The target was epoxyqueuosine reductase, an enzyme of tRNA modification. The site combined helical surface, a loop and short strands carrying several aromatic residues, and the binder was a nanobody.

Target sequence: MLRTMTAEQIKGRVRELGADLCQIASVARFADAPAGFHPTDIIKDCQSVIVVAVQFPVSTLSSSSPAAYTFVRNKLADKIDSITVQVAAELEKLGGCAVPVPSADPYDYWDDDRRHGQGILSLKHAAVRAGLGKIGKNTLLVNAQFGNMLWLGAIIADQDLEPDTLADYQTCRPNCRICLEACPAKALDGVTIEQYKCRSTSAKYTAGGGGVYACNLCRKVCPLRSGIKDYS

Starting nanobody: QVQLQESGGGSVQAGGSLRLSCVASGSTYHFLVMDWYRQAPGKQRELVAGIMYGGDTRYGDFVKGRFTISRDNAKNTVYLQMDSLKPEDTAVYYCAAARPGRDFFGGKYWGHGTQVTVSS

Folding the sequences together gives this model.
């Protein structure tokens, strides 16, 4: 006899492990996902996608240190991966099938049309389908409470979990161009980002030869950076 | 399959110059970091120079302004101009390329190497 966790039990466990948010999308919400990026491409009998988020510490954007920014970014990815692997393992011990999604790397392949690496599932679009927010013009998820300051993860699961409601609040105004105009690499068009252009201006060495991400400007200048209340 | 092919090695007198090239093939993506390393017999492999996609560069301390790394992103090619060569620059020179990730210097592809020999 299989034991199952409810959606609320899973959310409780994810929060206990240190996540700030956890919401669930039904597999039905992925009907328009491209072939190769659908949850059923990973688990044939997928019923749910569990989306996990942790907050990027806000003061990191105030630092003049690219090393601090890079360190925080990398540690948030590690934290998310630890949480999703742990929860997937617990679901498996209960007889379920669950596959955690890498929060950053490794990538399965490179998308020549978009000129960036792609993982097994788009985390930001899964987050939208789980009701965590909407995609902004700088291509970041915008959440009502945390703005664009979230790092994301997901678990693809064969459990039929109660999905969360979709976000219904306003994000980017139609005429806002702040992030597009601020981008020094002109990597944004309001819908996508050309990662090779972004990295041509943002990937730098320190004086000691270490690699850093030296640009977070499109996140920093966004009026929605800390939540939708910042539009007031 | 990603493959890195070095060229331009050879023998030269001390004080001479060589230009190394490395072409990346079998890839549909750009490399954020491309590097030159070298290894002399009995020594550890060491960084000679590295270059980011956007042109930011770094050099090993022993270079002291004698070498210049550059890249042509459209051709997936990295170059090493080596001037004022010394006998101690004699080594196999390796091209390396890394994909972006959390660690800029993580998983790399390596070329087969090209021999540089500097006679006194």
């Amino acid at each position: 006899m299989l034991r199952t966790m409810t959606a609320e039990q899973i959310k409780g466990r994810v929060r206990e492990l240190g996540a700030d948010l956890c919401q669930i999308a039904s597999v039905a919400r992925f009907a328009d996902a491209p072939a190769g990026f659908h949850p059923t491409d990973i688990i044939k009998d997928c019923q749910s996608v569990i989306v996990v988020a942790v907050q990027f510490p806000v003061s990191t954007l105030s630092s003049s240190s690219p090393a601090a920014y890079t360190f925080v970014r990398n540690k948030l990815a590690d934290k998310i991966d630890s949480i999703t692997v742990q929860v997937a393992a617990e679901l498996e011990k209960l007889g379920g099938c669950a596959v955690p999604v890498p929060s950053a790397d490794p990538y399965d392949y490179w998308d020549d049309d978009r000129r960036h690496g792609q993982g097994i599932l788009s985390l930001k679009h899964a987050a939208v389908r789980a009701g965590l927010g909407k995609i902004g013009k700088n291509t970041l998820l915008v959440n009502a409470q945390f703005g664009n300051m979230l790092w994301l993860g997901a678990i693809i699961a064969d459990q039929d979990l109660e999905p969360d409601t979709l976000a219904d609040y306003q994000t980017c105004r139609p005429n806002c161009r702040i992030c597009l105009e601020a981008c020094p690499a002109k990597a944004l068009d309001g819908v996508t980002i050309e990662q090779y252009k972004c990295r041509s201006t943002s990937a730098k060495y320190t004086a000691g030869g270490g690699g850093v991400y030296a640009c977070n400007l499109c996140r920093k200048v966004c009026p929605l950076r800390s939540g939708i209340k910042d539009y007031s | 399959q990603v493959q890195l092919q070095e060229s331009g090695g050879g023998s030269v007198q001390a004080g001479g110059s060589l230009r190394l090239s490395c072409v990346a093939s079998g890839s549909t993506y750009h490399f954020l970091v491309m590097d030159w390393y070298r290894q002399a017999p009995g020594k550890q492999r060491e960084l000679v120079a590295g270059i980011m996609y956007g042109g930011d560069t770094r050099y090993g301390d022993f270079v002291k302004g004698r070498f210049t790394i550059s890249r042509d992103n459209a051709k997936n090619t990295v170059y090493l101009q080596m001037d004022s060569l010394k006998p101690e620059d004699t080594a196999v020179y390796y091209c390396a390329a890394a994909r972006p990730g959390r660690d800029f210097f993580g998983g790399k592809y390596w070329g087969h190497g090209t021999q540089v020999t500097v006679s006194s």

All structures and binding outcomes here were derived from computational prediction, not from measurement. Residues are numbered sequentially along each chain, without an antibody numbering scheme. Every edit was made in the binder, on the best design so far (the incumbent).

## F104->Y

Binding by the F104->Y variant was predicted to trail that of the starting design. Binder F104, in CDR3, had packed against target A203, G211, V212 and Y213, whereas the variant could not be placed reliably. The added hydroxyl may have suited this largely nonpolar patch poorly.

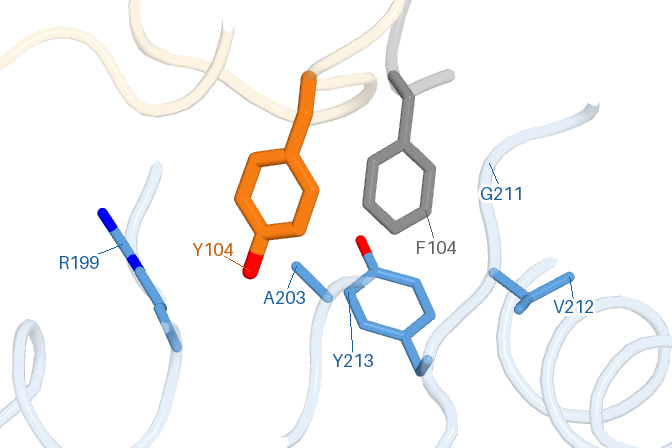
F104->Y near target A203, G211, V212 and Y213, with the old side chain gray, the new one orange and target residues blue. Throughout, dashed lines are the polar contacts of just the one model drawn; the discussion ignores those that don't recur across predictions.

## I51->E + R58->N + R102->K

For predicted binding, I51->E + R58->N + R102->K was detrimental. In CDR2, I51 had grazed target Y205, while R58 had packed on it and hydrogen-bonded to the target G209 backbone. R102, in CDR3, had formed salt bridges with target D78 and D81. No dependable pose emerged, and no single edit could be blamed.

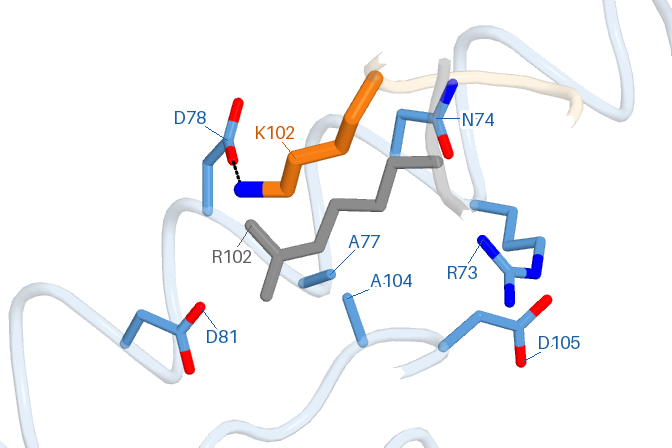
R102->K near target N74, A77, D78 and D81.

## M52->W

With M52->W, predicted affinity was lowered relative to the incumbent. The flexible CDR2 methionine had lain along target A203, K204 and Y205. The variant's placement was uncertain, perhaps because a rigid indole was too bulky against that strand.

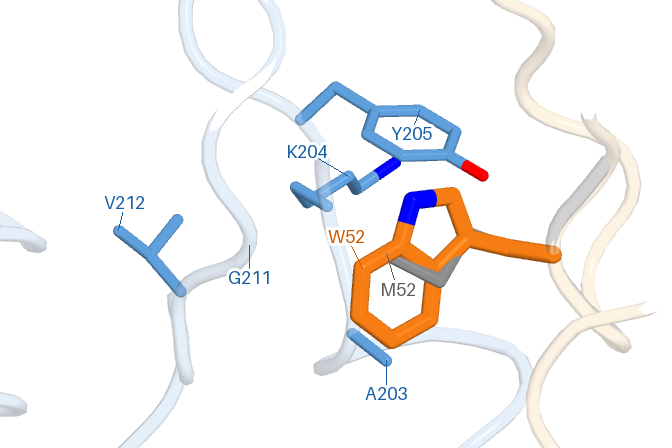
M52->W, overlaid on the earlier pose, near target A203, K204 and Y205.

## D56->I

When D56->I was introduced, modelled binding declined. D56, in CDR2, had packed on target K204 and Y205 and hydrogen-bonded to the Y205 backbone. An isoleucine side chain cannot make that bond, which may explain why no convincing complex was obtained.

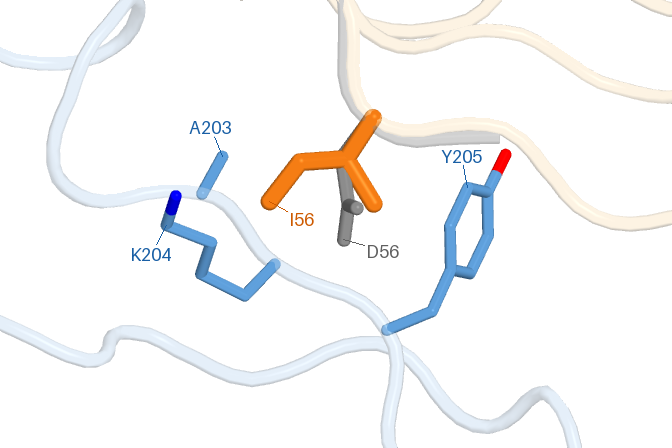
D56->I, overlaid on the earlier pose, near target K204 and Y205.

## G50->S + T57->V + P100->T

Predicted binding by G50->S + T57->V + P100->T fell short of the incumbent's. G50 and T57, in CDR2, had only brushed target Y205, and P100, in CDR3, had made no stable contact. These sparse contacts did not explain the result, and the variant's pose was unresolved.

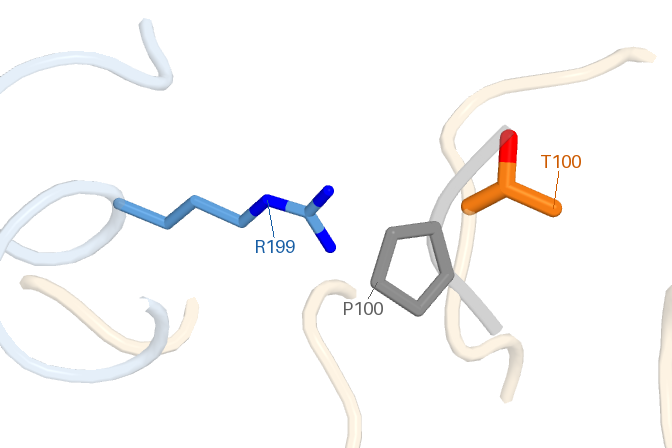
P100->T, overlaid on the earlier pose, near target R199.

## Y53->W

Y53->W was predicted to benefit binding, and was carried forward. Like the tyrosine, the CDR2 tryptophan packed on target Y196 and S200, but it added hydrogen bonds to S200 and the Y196 backbone. Binder R102 also gained packing on target D105. In this pose, the indole seemed to pair aromatic packing with better polar contact to the helix.

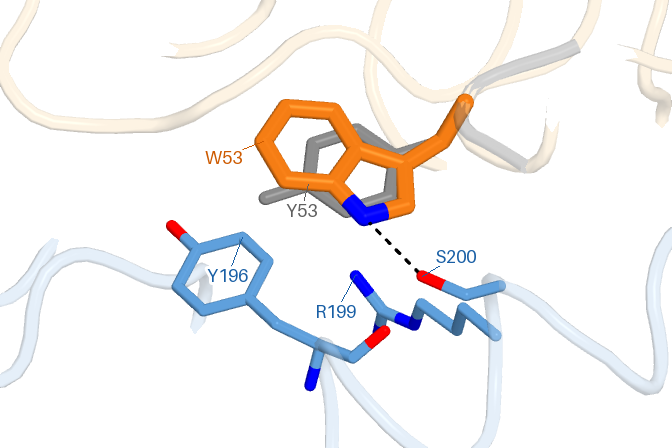
Y53->W near target Y196, R199 and S200.

## T28->R + D56->E + R99->E

The combination T28->R + D56->E + R99->E raised predicted affinity, and all three edits were retained. R28, in CDR1, remained peripheral, near target Y109, W110 and D112. E56 preserved the hydrogen bond to the target Y205 backbone but no longer packed on K204. In CDR3, R99 had lacked a stable contact, whereas E99 sat near the like-charged target D105.

The pose shifted. Binder Y29 reached target P106, L32 reached target Y213, and H30 exchanged packing on target Y196 for a backbone hydrogen bond to R199. Binder R102 lost its contacts with target D81 and D105. The reseating may have supplied the gain, which could not be assigned to one edit.

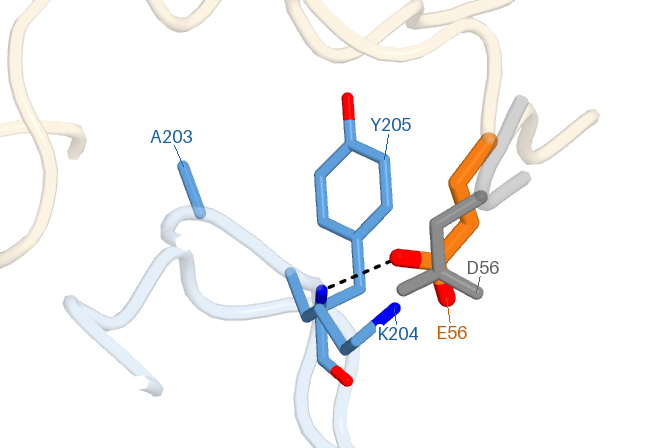
D56->E near target A203, K204 and Y205.

## R58->K

On introducing R58->K, modelled binding improved, giving a new incumbent. Lysine kept the arginine's packing on target Y205 and G209 and its hydrogen bond to the G209 backbone. The gains lay in CDR1, where R28 packed on target Y109, and Y29 met target Y107 and hydrogen-bonded to D105. The smaller cationic group may have let the nanobody settle more closely.

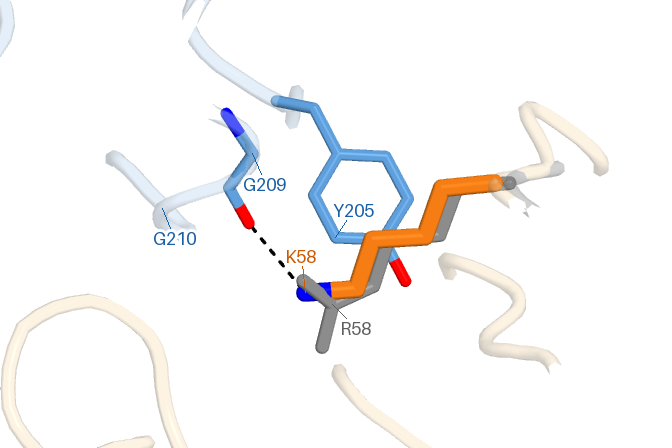
R58->K near target Y205, G209 and G210.

## Y29->F

The Y29->F variant was predicted to bind less well than the incumbent. Y29, in CDR1, had hydrogen-bonded to target D105 and packed along D105, P106 and Y107. Phenylalanine kept only the P106 contact, suggesting that the hydroxyl anchored the ring against this loop.

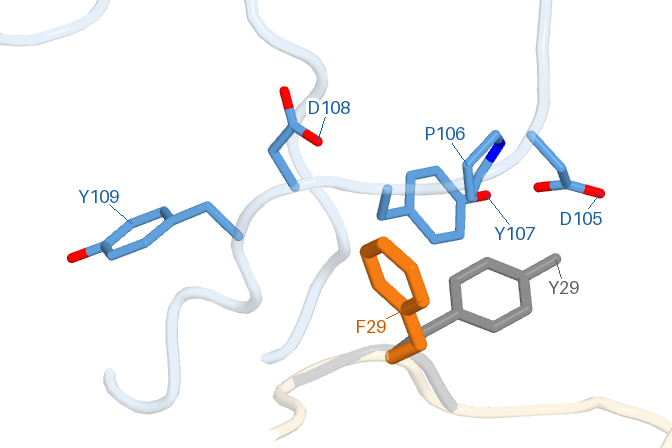
Y29->F near target D105, P106 and Y107.

## L32->W + D35->M + W53->E

For predicted binding, L32->W + D35->M + W53->E was strongly detrimental. L32, in CDR1, had fitted against target R199, A203 and Y213, and D35 had scarcely reached target Y205. W53 had covered target W110, Y196, R199 and S200. No reliable pose remained; crowding at position 32 and loss of the ring at 53 were both plausible, unseparated causes.

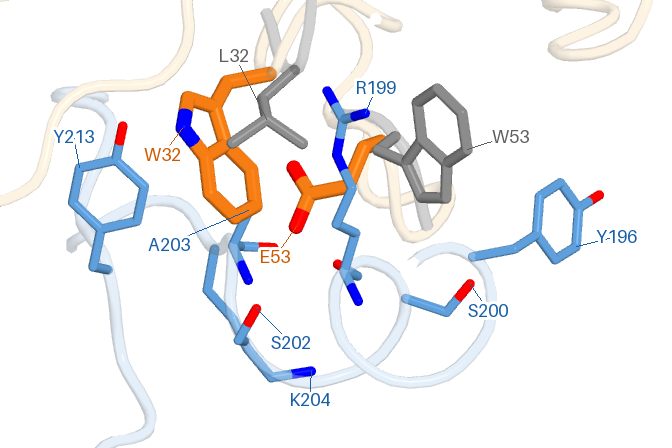
L32->W + W53->E, overlaid on the earlier pose, near target Y196, R199, A203 and Y213.

## G54->S

With G54->S, computed affinity fell. The CDR2 glycine had only skirted target S200. Serine packed against it, but neighboring W53 lost its hydrogen bond to the target Y196 backbone. Even a small side chain may have disturbed the loop's fit.

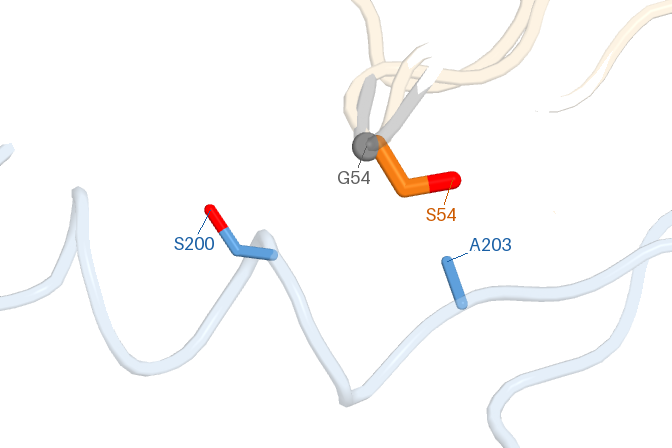
G54->S near target S200 and A203.

## V33->L

When V33->L was introduced, predicted binding improved, and the edit was kept. The CDR1 valine had hardly reached target Y205, whereas leucine packed on it. The longer hydrophobic side chain probably filled a gap beside the ring.

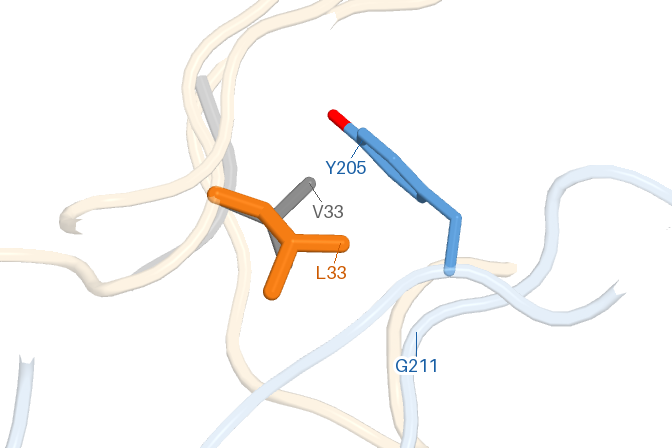
V33->L near target Y205 and G211.

## P100->F

Predicted binding by the P100->F variant lagged far behind the incumbent's. By this stage, binder P100 packed on target G211, V212 and Y213 and made a backbone hydrogen bond to N74. The variant could not be positioned with confidence. Phenylalanine may have overfilled the space or removed a constraint that shaped CDR3.

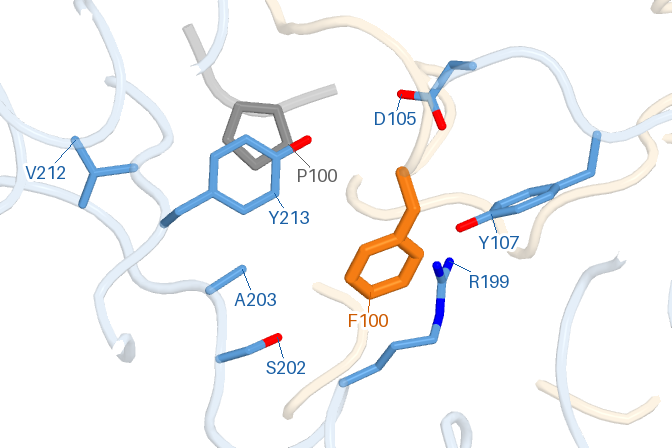
P100->F, overlaid on the earlier pose, near target A203, V212 and Y213.

## E56->I

E56->I was predicted to be highly detrimental. Binder E56 had packed on target Y205 and hydrogen-bonded to its backbone, and isoleucine again yielded no trustworthy pose. Together with D56->I, this suggested that the exposed strand edge needed a hydrogen-bond acceptor.

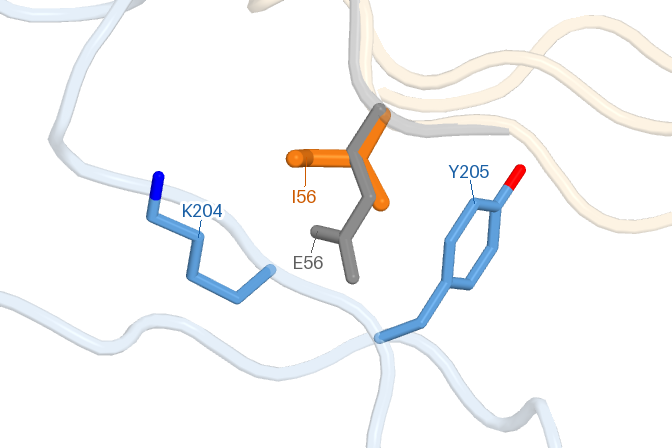
E56->I near target K204 and Y205, overlaid on the earlier pose.

## W53->Y

With W53->Y, predicted affinity was essentially unchanged, and the incumbent was retained. Tyrosine packed on target Y196, R199 and S200 but lacked the tryptophan's W110 contact and hydrogen bond to the Y196 backbone. Binder framework residue N73 also lost contact with target Y196. Tryptophan's earlier advantage thus seemed to depend on context, and losing that hydrogen bond probably did not by itself explain the G54->S result.

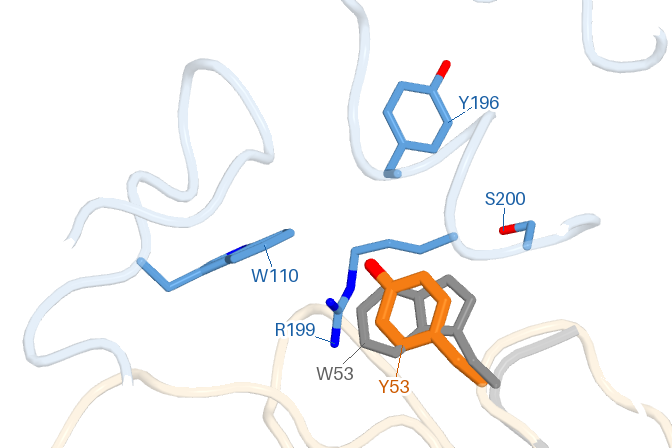
W53->Y near target W110, Y196, R199 and S200.

## E99->I

When E99->I was introduced, modelled binding declined sharply. Isoleucine removed the like-charge pairing with target D105 and packed on P106, but the pose moved. Binder H30 lost its backbone bond to target R199, W53 left target W110, and N73 left target Y196. Glutamate may have supported the productive orientation, although its own contacts did not show how.

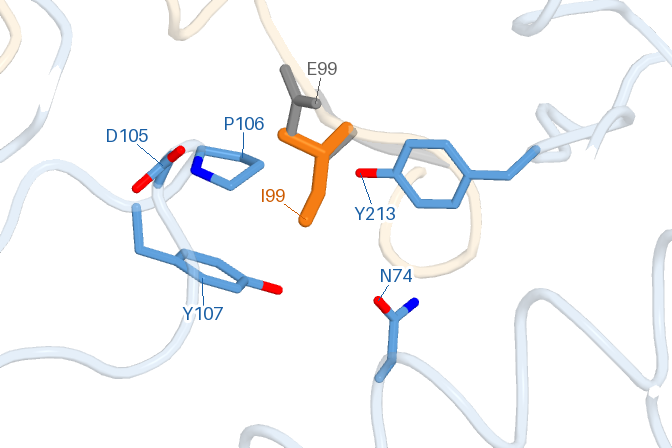
E99->I near target D105, P106 and Y107.

## Final design

The best design overall carried T28->R + V33->L + Y53->W + D56->E + R58->K + R99->E. It was predicted to bind far better than the starting nanobody, with a confidently modelled interface.

Final sequence: QVQLQESGGGSVQAGGSLRLSCVASGSRYHFLLMDWYRQAPGKQRELVAGIMWGGETKYGDFVKGRFTISRDNAKNTVYLQMDSLKPEDTAVYYCAAAEPGRDFFGGKYWGHGTQVTVSS

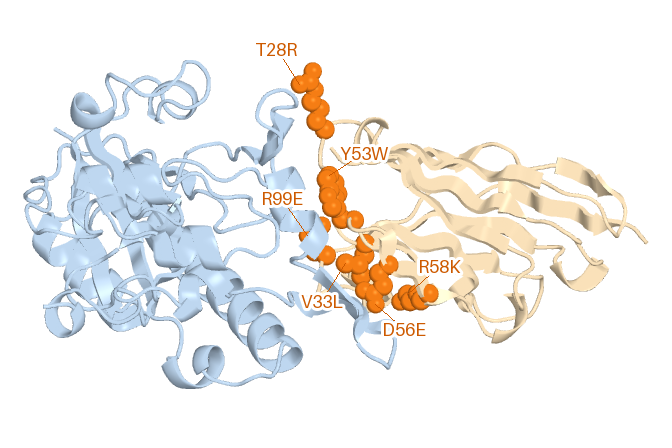
The final complex, with the target pale blue, the binder pale orange and side chains differing from the start as orange spheres.

The predictions favored a binder that surrounded target Y205, with leucine at 33, methionine at 52, an acidic hydrogen-bond acceptor at 56 and lysine at 58 reaching the target G209 backbone. They also favored an aromatic residue at binder position 53 against the target Y196 helix, glycine at 54, and tyrosine at 29 to engage target D105. Binder L32 packed on target R199, A203 and Y213. In CDR3, compact P100 lay on target G211, V212 and Y213, while R102 formed a salt bridge with target D78.

The predictions disfavored large aromatics at binder positions 52 and 100, loss of the hydroxyl at 29, and isoleucine at 56 or 99. Tyrosine at 104 was also disfavored in the starting pose. New local packing tended to help only when the surrounding contacts survived.